# A minibinder along the β-sheet of an aldehyde dehydrogenase domain

The starting design is a 64-residue minibinder that lays its first strand alongside a strand of its target, an aldehyde dehydrogenase domain-containing protein from Amniota.

Target sequence: MDSVGDTLQRLRETFSAGRTRPAEFRATQLEGLGRFLRDNKQLLQEALARDLRKPDFEAEVSEFSMAQHEIHLALRNLRAWMKDEKVPRSLGTQLDRAFIRKEPFGLVLIIVPWNYPLNLTLVPLVGALAAGNCVVLKPSEISKNMEQVLAEVLPRYLDQGALEWAG

Starting binder: EFDFEFDDDAPPGMALIILMNENGKTRIILWDGEEVIEEEEDDEELSFEEIVERAARFLRRFRR

Modelled complex:
């Protein structure tokens, strides 16, 4: 991919065409995130250990379980949220309000910190995808192993017409 | 994949989330995993480079 401008235009065209808006598309993206976490748990644990010396039990509490919960909640409530019905919301309620309050913005950029690189990537990503946005992810260069997994493995589980990576 | 320079990383424990619509409206959110720590909204049509600079300036207010 050659330029920022070309990439952003492509993502805006994907959004304008309505590709990301159907509930089934959003559910497929969210289900892909769930499969990513399940299929690659050991790889992600190894990345966290290498980047941060984070033990597996800490990763489970502070990274995996929160991301898994957010995905499950979004899949459970997706259609109700799209109808603007009152439903229970997660700990990310303030963040969900930013994504959903005025319908999707169309494009969301997520810039990730180095010390919770999985959870603080995936929870906002769930919200953005559930709201029907295209997303650009910029992982931290400090978390090199996690950056590599997110850039090389995660895209295999998602529709790449609606997702892009920034180096 | 594309590359762009961003002067500042998000502060430890915080994600920076930037929402952009096709009319140029921008919302910048700093989120700590539980609460939105700060948010800023701009209705001006901004280029991507201007959005990135705005976000970097926003982060500098929270540096230590």

Binder L16, I18 and M20 form backbone hydrogen bonds with target I111, L109 and L107. The binder's N-terminal loop runs beside the target's C-terminus, while its second strand sets W31 against a target helix.

All structures and shifts in binding described here come from computation, not experiment. Each variant mutates the best binder so far, the incumbent, and its mutations are carried forward only if it takes the incumbent's place.

## The loops before and after the first strand

The variant D9→N, E22→I scores below the starting design. Binder E22 trades its hydrogen bond to target S16 for contact with F15 and a backbone bond to F105, while binder position 9 stays peripheral. Binder F4 also loses target L109, so the cause is uncertain.

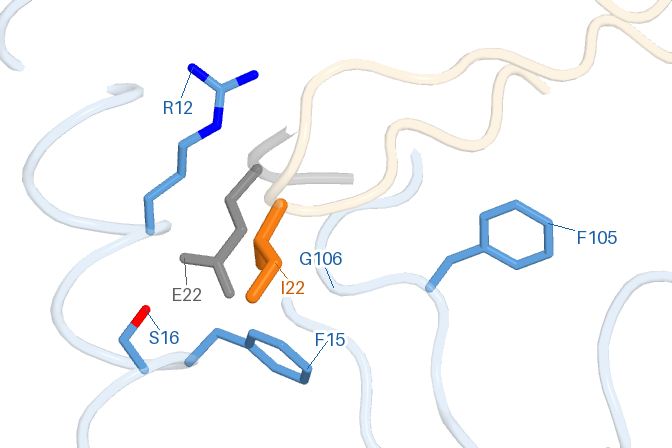
E22→I near target F15, S16 and F105, with the old side chain gray, the new one orange and target residues blue. Only one of the repeated predictions is pictured each time, with dashes for its possible hydrogen bonds; a bond that most other predictions lack is treated as absent in the text.

F2→K with G33→A is expected to reduce affinity sharply. Binder F2 nestles among target V4, T7, V136 and A166 and bonds to the backbone of W165 and G167. Lysine keeps none of this, probably because its charge suits the nonpolar pocket poorly. Binder position 33 only grazes target L120 in either form.

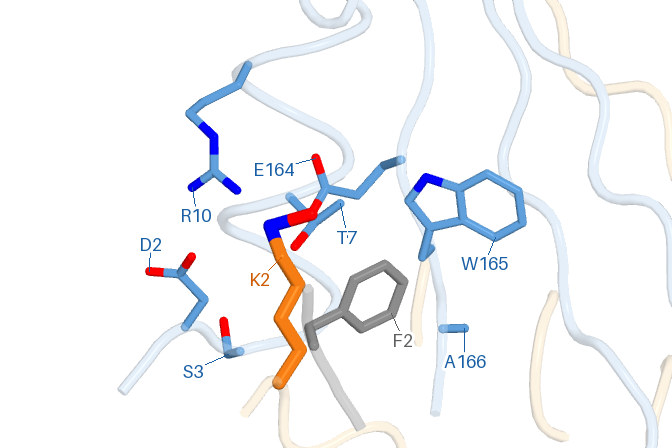
F2→K beside target T7, W165 and A166.

## The helical face and the N-terminal pocket

With F6→L and W31→F, the modelled interface improves, and this variant becomes the incumbent. The smaller ring at binder position 31 gives up target L95 but still covers L120, V123 and P124. Binder L6 retreats from target I111, while binder F4 gains backbone hydrogen bonds to target K138 and G167. Either a neater aromatic fit or a resettled loop could be responsible.

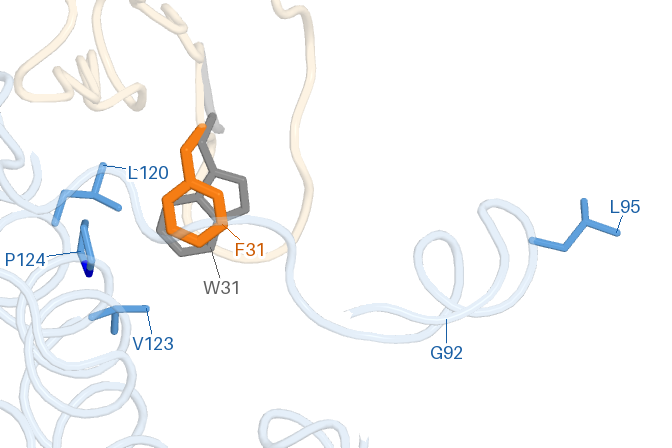
W31→F with target L95, L120, V123 and P124.

F2→L, A15→P and M20→I together are predicted to bind worse. Binder L2 keeps its backbone bonds but misses target V136 and E164, suggesting an underfilled pocket. In the binder's first strand, P15 gains contact with target P113, L120 and P124, and I20 preserves the pairing with target L107.

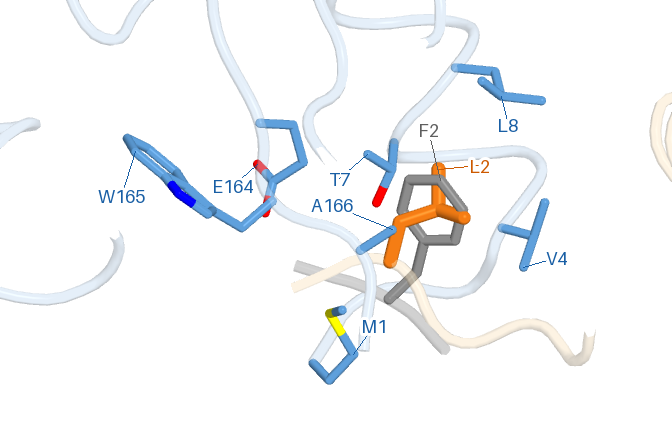
F2→L among target V4, T7 and A166.

## The paired strand and its surroundings

The combination D8→E, D9→E and L19→M is expected to enhance affinity and becomes the incumbent. Binder L19 rested only on target F105, whereas flexible methionine also reaches A98, F99 and V108. Neither acidic loop position holds the target before or after. The visible change is thus at binder position 19, although that does not establish it as the source of the gain.

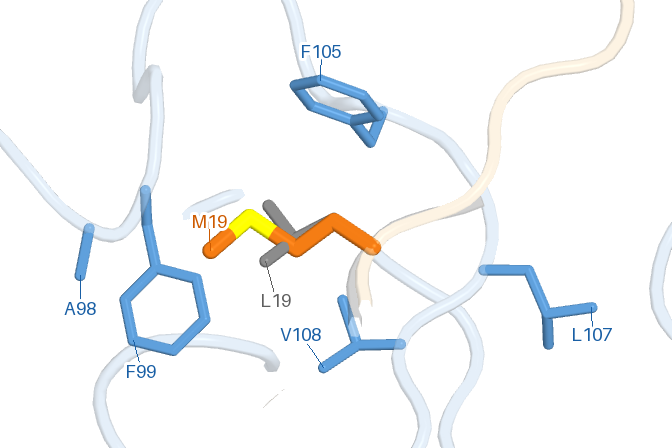
L19→M with target A98, F99, F105 and V108.

After D3→T, I18→F and F31→D, the modelled interface deteriorates severely. Binder F18 adds contact with target I111, and binder T3 loses target M1. The likeliest cause, however, is the aspartate, which abandons target L120, V123 and P124, an aliphatic patch with little to offer a carboxylate.

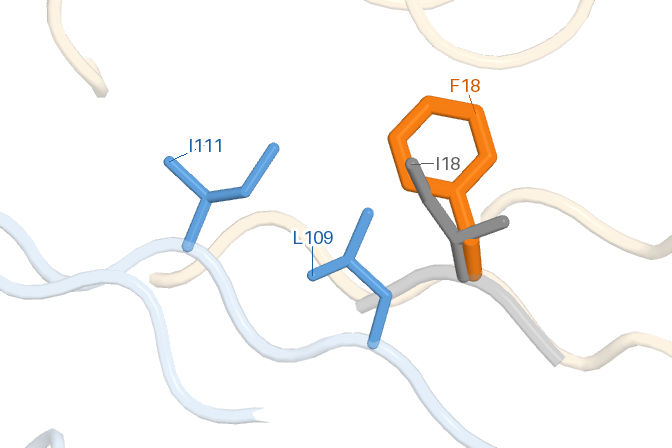
I18→F beside target L109 and I111.

A15→P and M20→I, now as a pair, score far below the incumbent. The binder cannot be placed reliably, so there are no contacts to interpret. Proline may strain the first strand, although both mutations were accommodated in the earlier variant containing F2→L.

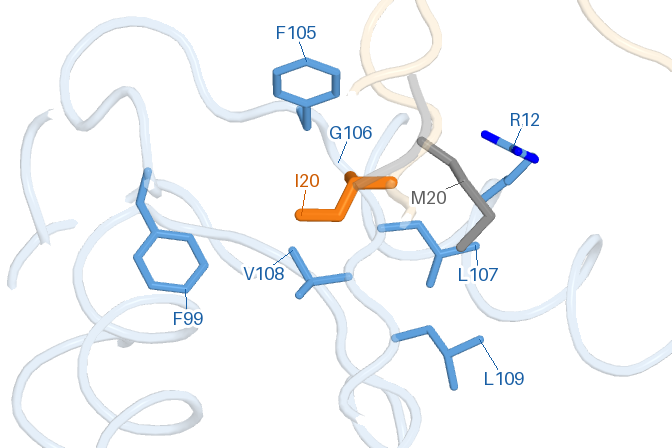
M20→I near target R12, L107 and L109, with the variant laid onto the earlier design's pose.

E22→R with V36→I leaves predicted affinity about unchanged, and the incumbent stays. Arginine exchanges the hydrogen bond to target S16 for contact with R12. Isoleucine settles against target Q94 and adds a backbone hydrogen bond to it. These loop changes may offset each other or simply matter little.

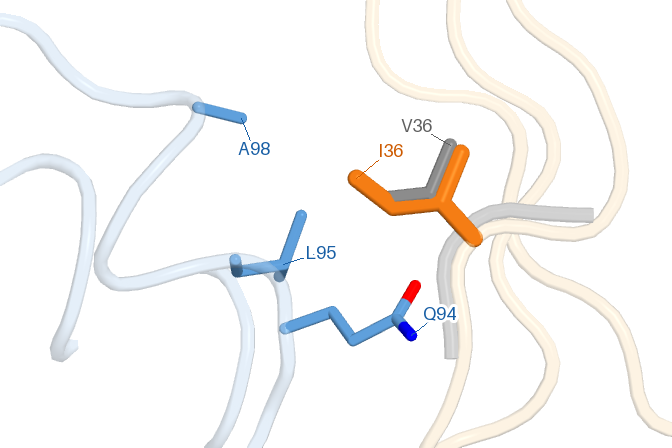
V36→I near target Q94, L95 and A98.

A binder carrying M19→E, M20→I and D32→S is predicted to bind worse. Glutamate forms a salt bridge with target R101 but relinquishes A98, F99 and V108, and the ion pair may not repay the cost of bringing charge into nonpolar surroundings. Binder I20 keeps its strand pairing and adds a backbone bond to target R12, while binder S32 remains marginal.

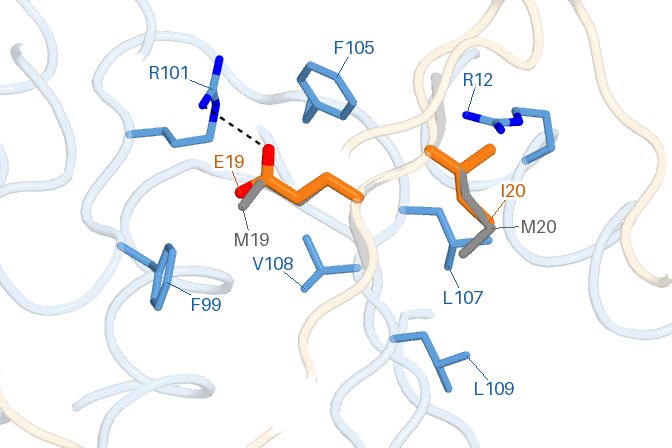
M19→E and M20→I with target R12, F99, R101 and L107.

I17→V, E22→K and F31→Q are expected to reduce affinity. The shorter valine loses target F99 and only skims P124, lysine drops the bond to target S16, and glutamine retains just P124 of the target's aliphatic patch. Thinner hydrophobic cover is a plausible explanation, though no single mutation is isolated.

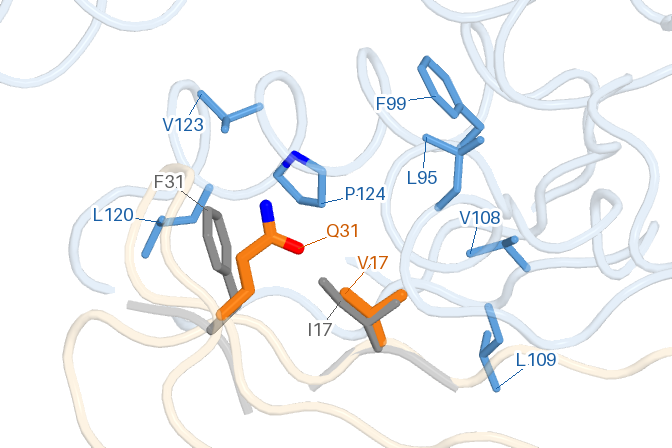
F31→Q and I17→V with target F99, L120, V123 and P124.

## The N-terminal loop

The variant E1→D, D3→E, K25→R scores level with the incumbent and is not retained. Each position keeps its charge and most of its partners: binder E3 still meets target M1 and G167, and binder R25 lies on target F105. Binder D1 loses target W165 and approaches the like charge of E164, with no evident net penalty.

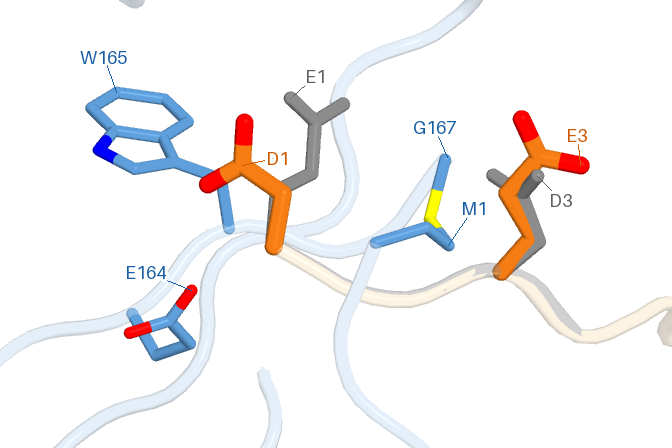
E1→D and D3→E near target M1, E164, W165 and G167.

L6→E with E39→D is predicted to bind much worse. Binder L6 and third-strand E39 had only glancing contacts, with target I111 and R97 respectively, and losing these hardly explains so large an effect. Further along the loop, binder E1 and F2 lose hydrogen bonds to target E164 and W165. The new charge may unsettle this segment, even though binder E9 gains a salt bridge to target K138.

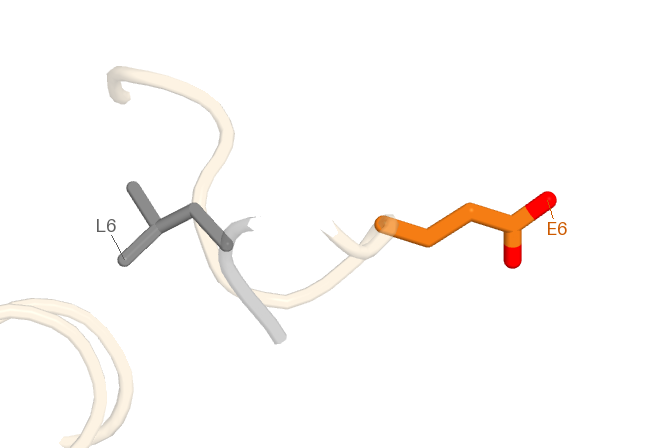
L6→E, with the old binder laid onto the new pose and no target residue close enough to draw.

F2→L, M20→S and E35→D give a variant that scores below the incumbent. This time leucine does reach target V136, but neighbouring binder residues E1 and F4 lose hydrogen bonds. Serine bonds to target R12 at the expense of side-chain contact with L107, and binder D35 meets target Q94. A disturbed loop and a less covered strand could both contribute.

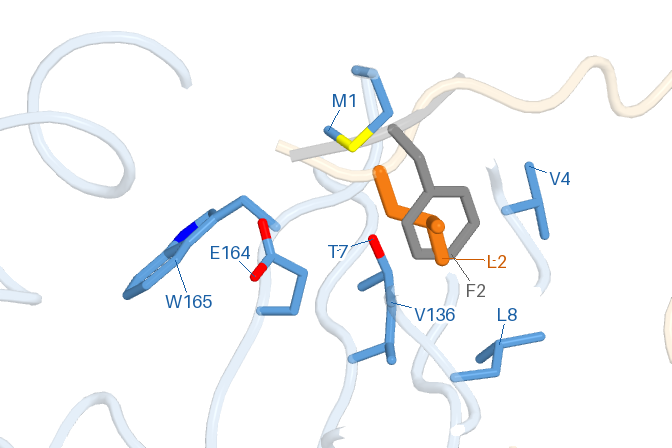
F2→L among target V4, T7 and V136.

## Both faces of the binder's sheet

With E1→H and I17→W, the modelled interface deteriorates. Histidine preserves the terminal contacts. Tryptophan leaves target F99 and reaches L95, V108, I110, G127 and A128, but binder M19 and F31 lose target A98 and P124 respectively. The bulky ring may win its contacts by displacing its neighbours.

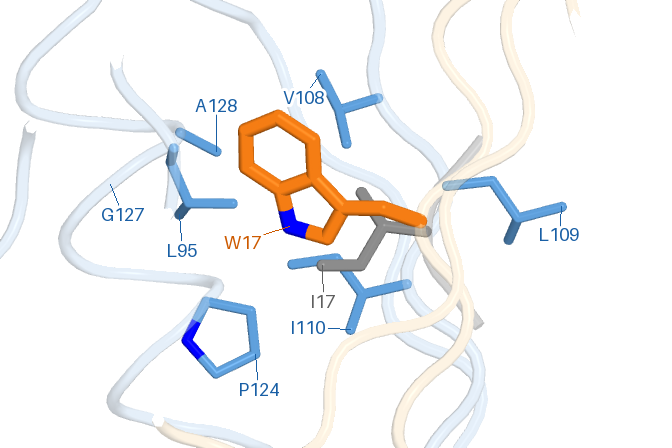
I17→W among target L95, V108, I110, P124 and A128.

L16→Y, I18→L and V36→Y are expected to reduce affinity greatly. Both strand positions keep their bonds and contacts with target I111 and L109, and binder Y36 is only loosely engaged, so local contacts do not explain the decline. The binder's N-terminal loop loses bonds to target D2 and K138, which hints at an indirect effect.

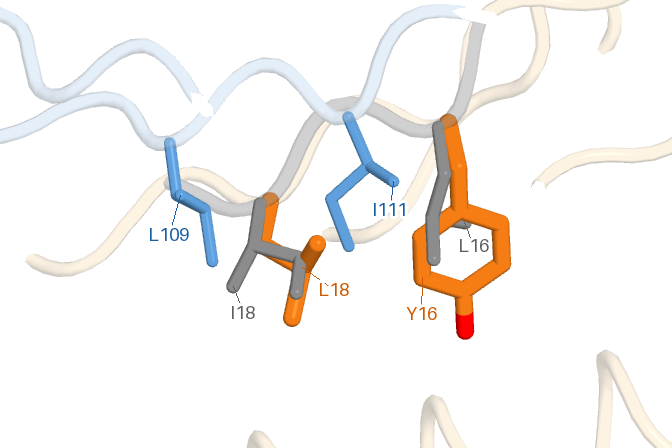
I18→L and L16→Y beside target L109 and I111.

The pair N21→F, G33→F is predicted to bind worse. Binder position 21 shifts from target F105 to P104, and the new loop phenylalanine reaches target M66, Y116 and N119. Binder E22 gains a salt bridge to target R21, but binder M19 and R27 lose target A98 and F105. The added rings may compromise the existing fit.

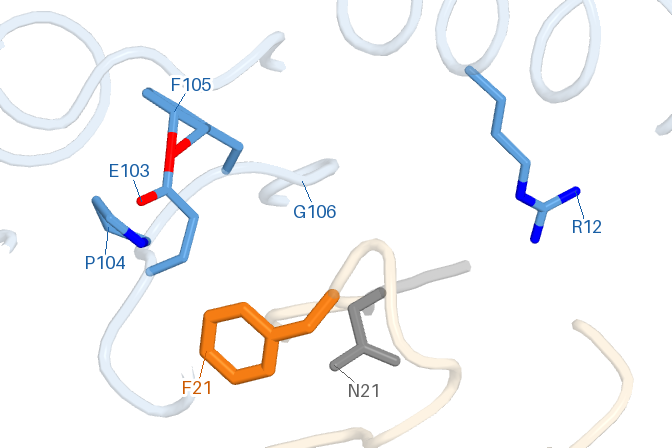
N21→F near target P104 and F105.

D3→E, M20→F and R27→S make no appreciable difference to predicted binding, so the incumbent remains. Phenylalanine meets target L107 much as methionine did. Serine, in the second strand, keeps target F105 but gives up I100 and the bond to the R97 backbone, while binder E3 loses target M1. Those contacts seem dispensable, or are balanced by new ones with target Q94 and L95.

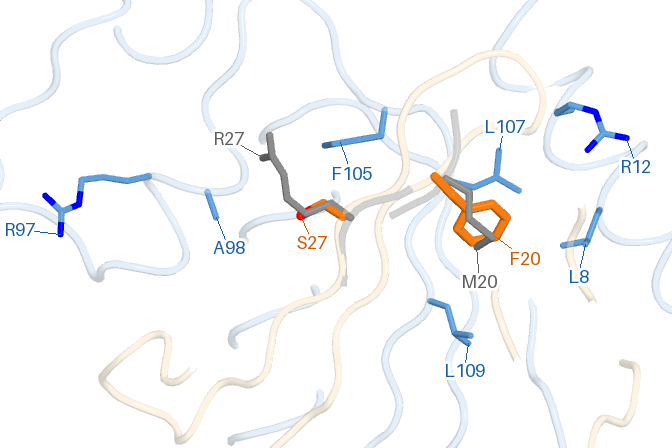
M20→F and R27→S with target R97, F105 and L107.

M19→A with E34→D scores about the same as the incumbent and does not replace it. Alanine retains only target F105, while the loop aspartate picks up target L91. Methionine's wider reach therefore appears inessential, at least in this combination.

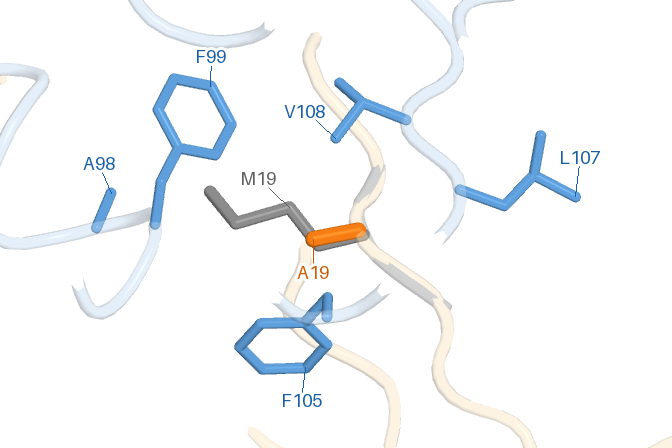
M19→A with target A98, F99, F105 and V108.

## The interface as a whole

The best design carries F6→L, D8→E, D9→E, L19→M and W31→F. It is predicted to bind far better than the starting design, and its interface is modelled with confidence.

Final binder: EFDFELDEEAPPGMALIIMMNENGKTRIILFDGEEVIEEEEDDEELSFEEIVERAARFLRRFRR

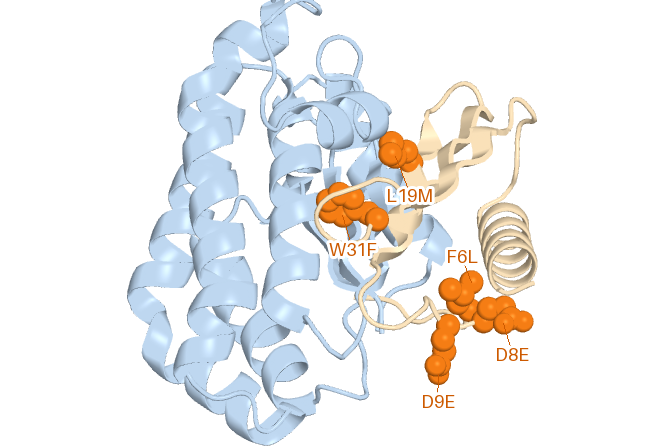
The final complex, with the target pale blue, the binder pale orange and side chains that differ from the start as orange spheres.

The predictions favor a binder that extends the target's sheet through binder positions 16, 18 and 20, with nonpolar side chains over target I111, L109 and L107. They also favor phenylalanine at binder position 2, in the pocket by target V4 and V136, and at binder position 31, over target L120, V123 and P124. Within the binder, isoleucine appears the best size tried at position 17, while position 19 accepts either methionine or alanine.

Because every variant combines mutations, these preferences are inferences. They argue against charge at binder positions 2, 6 and 19, against polar residues at 31, and against adding aromatic bulk merely to touch more of the target.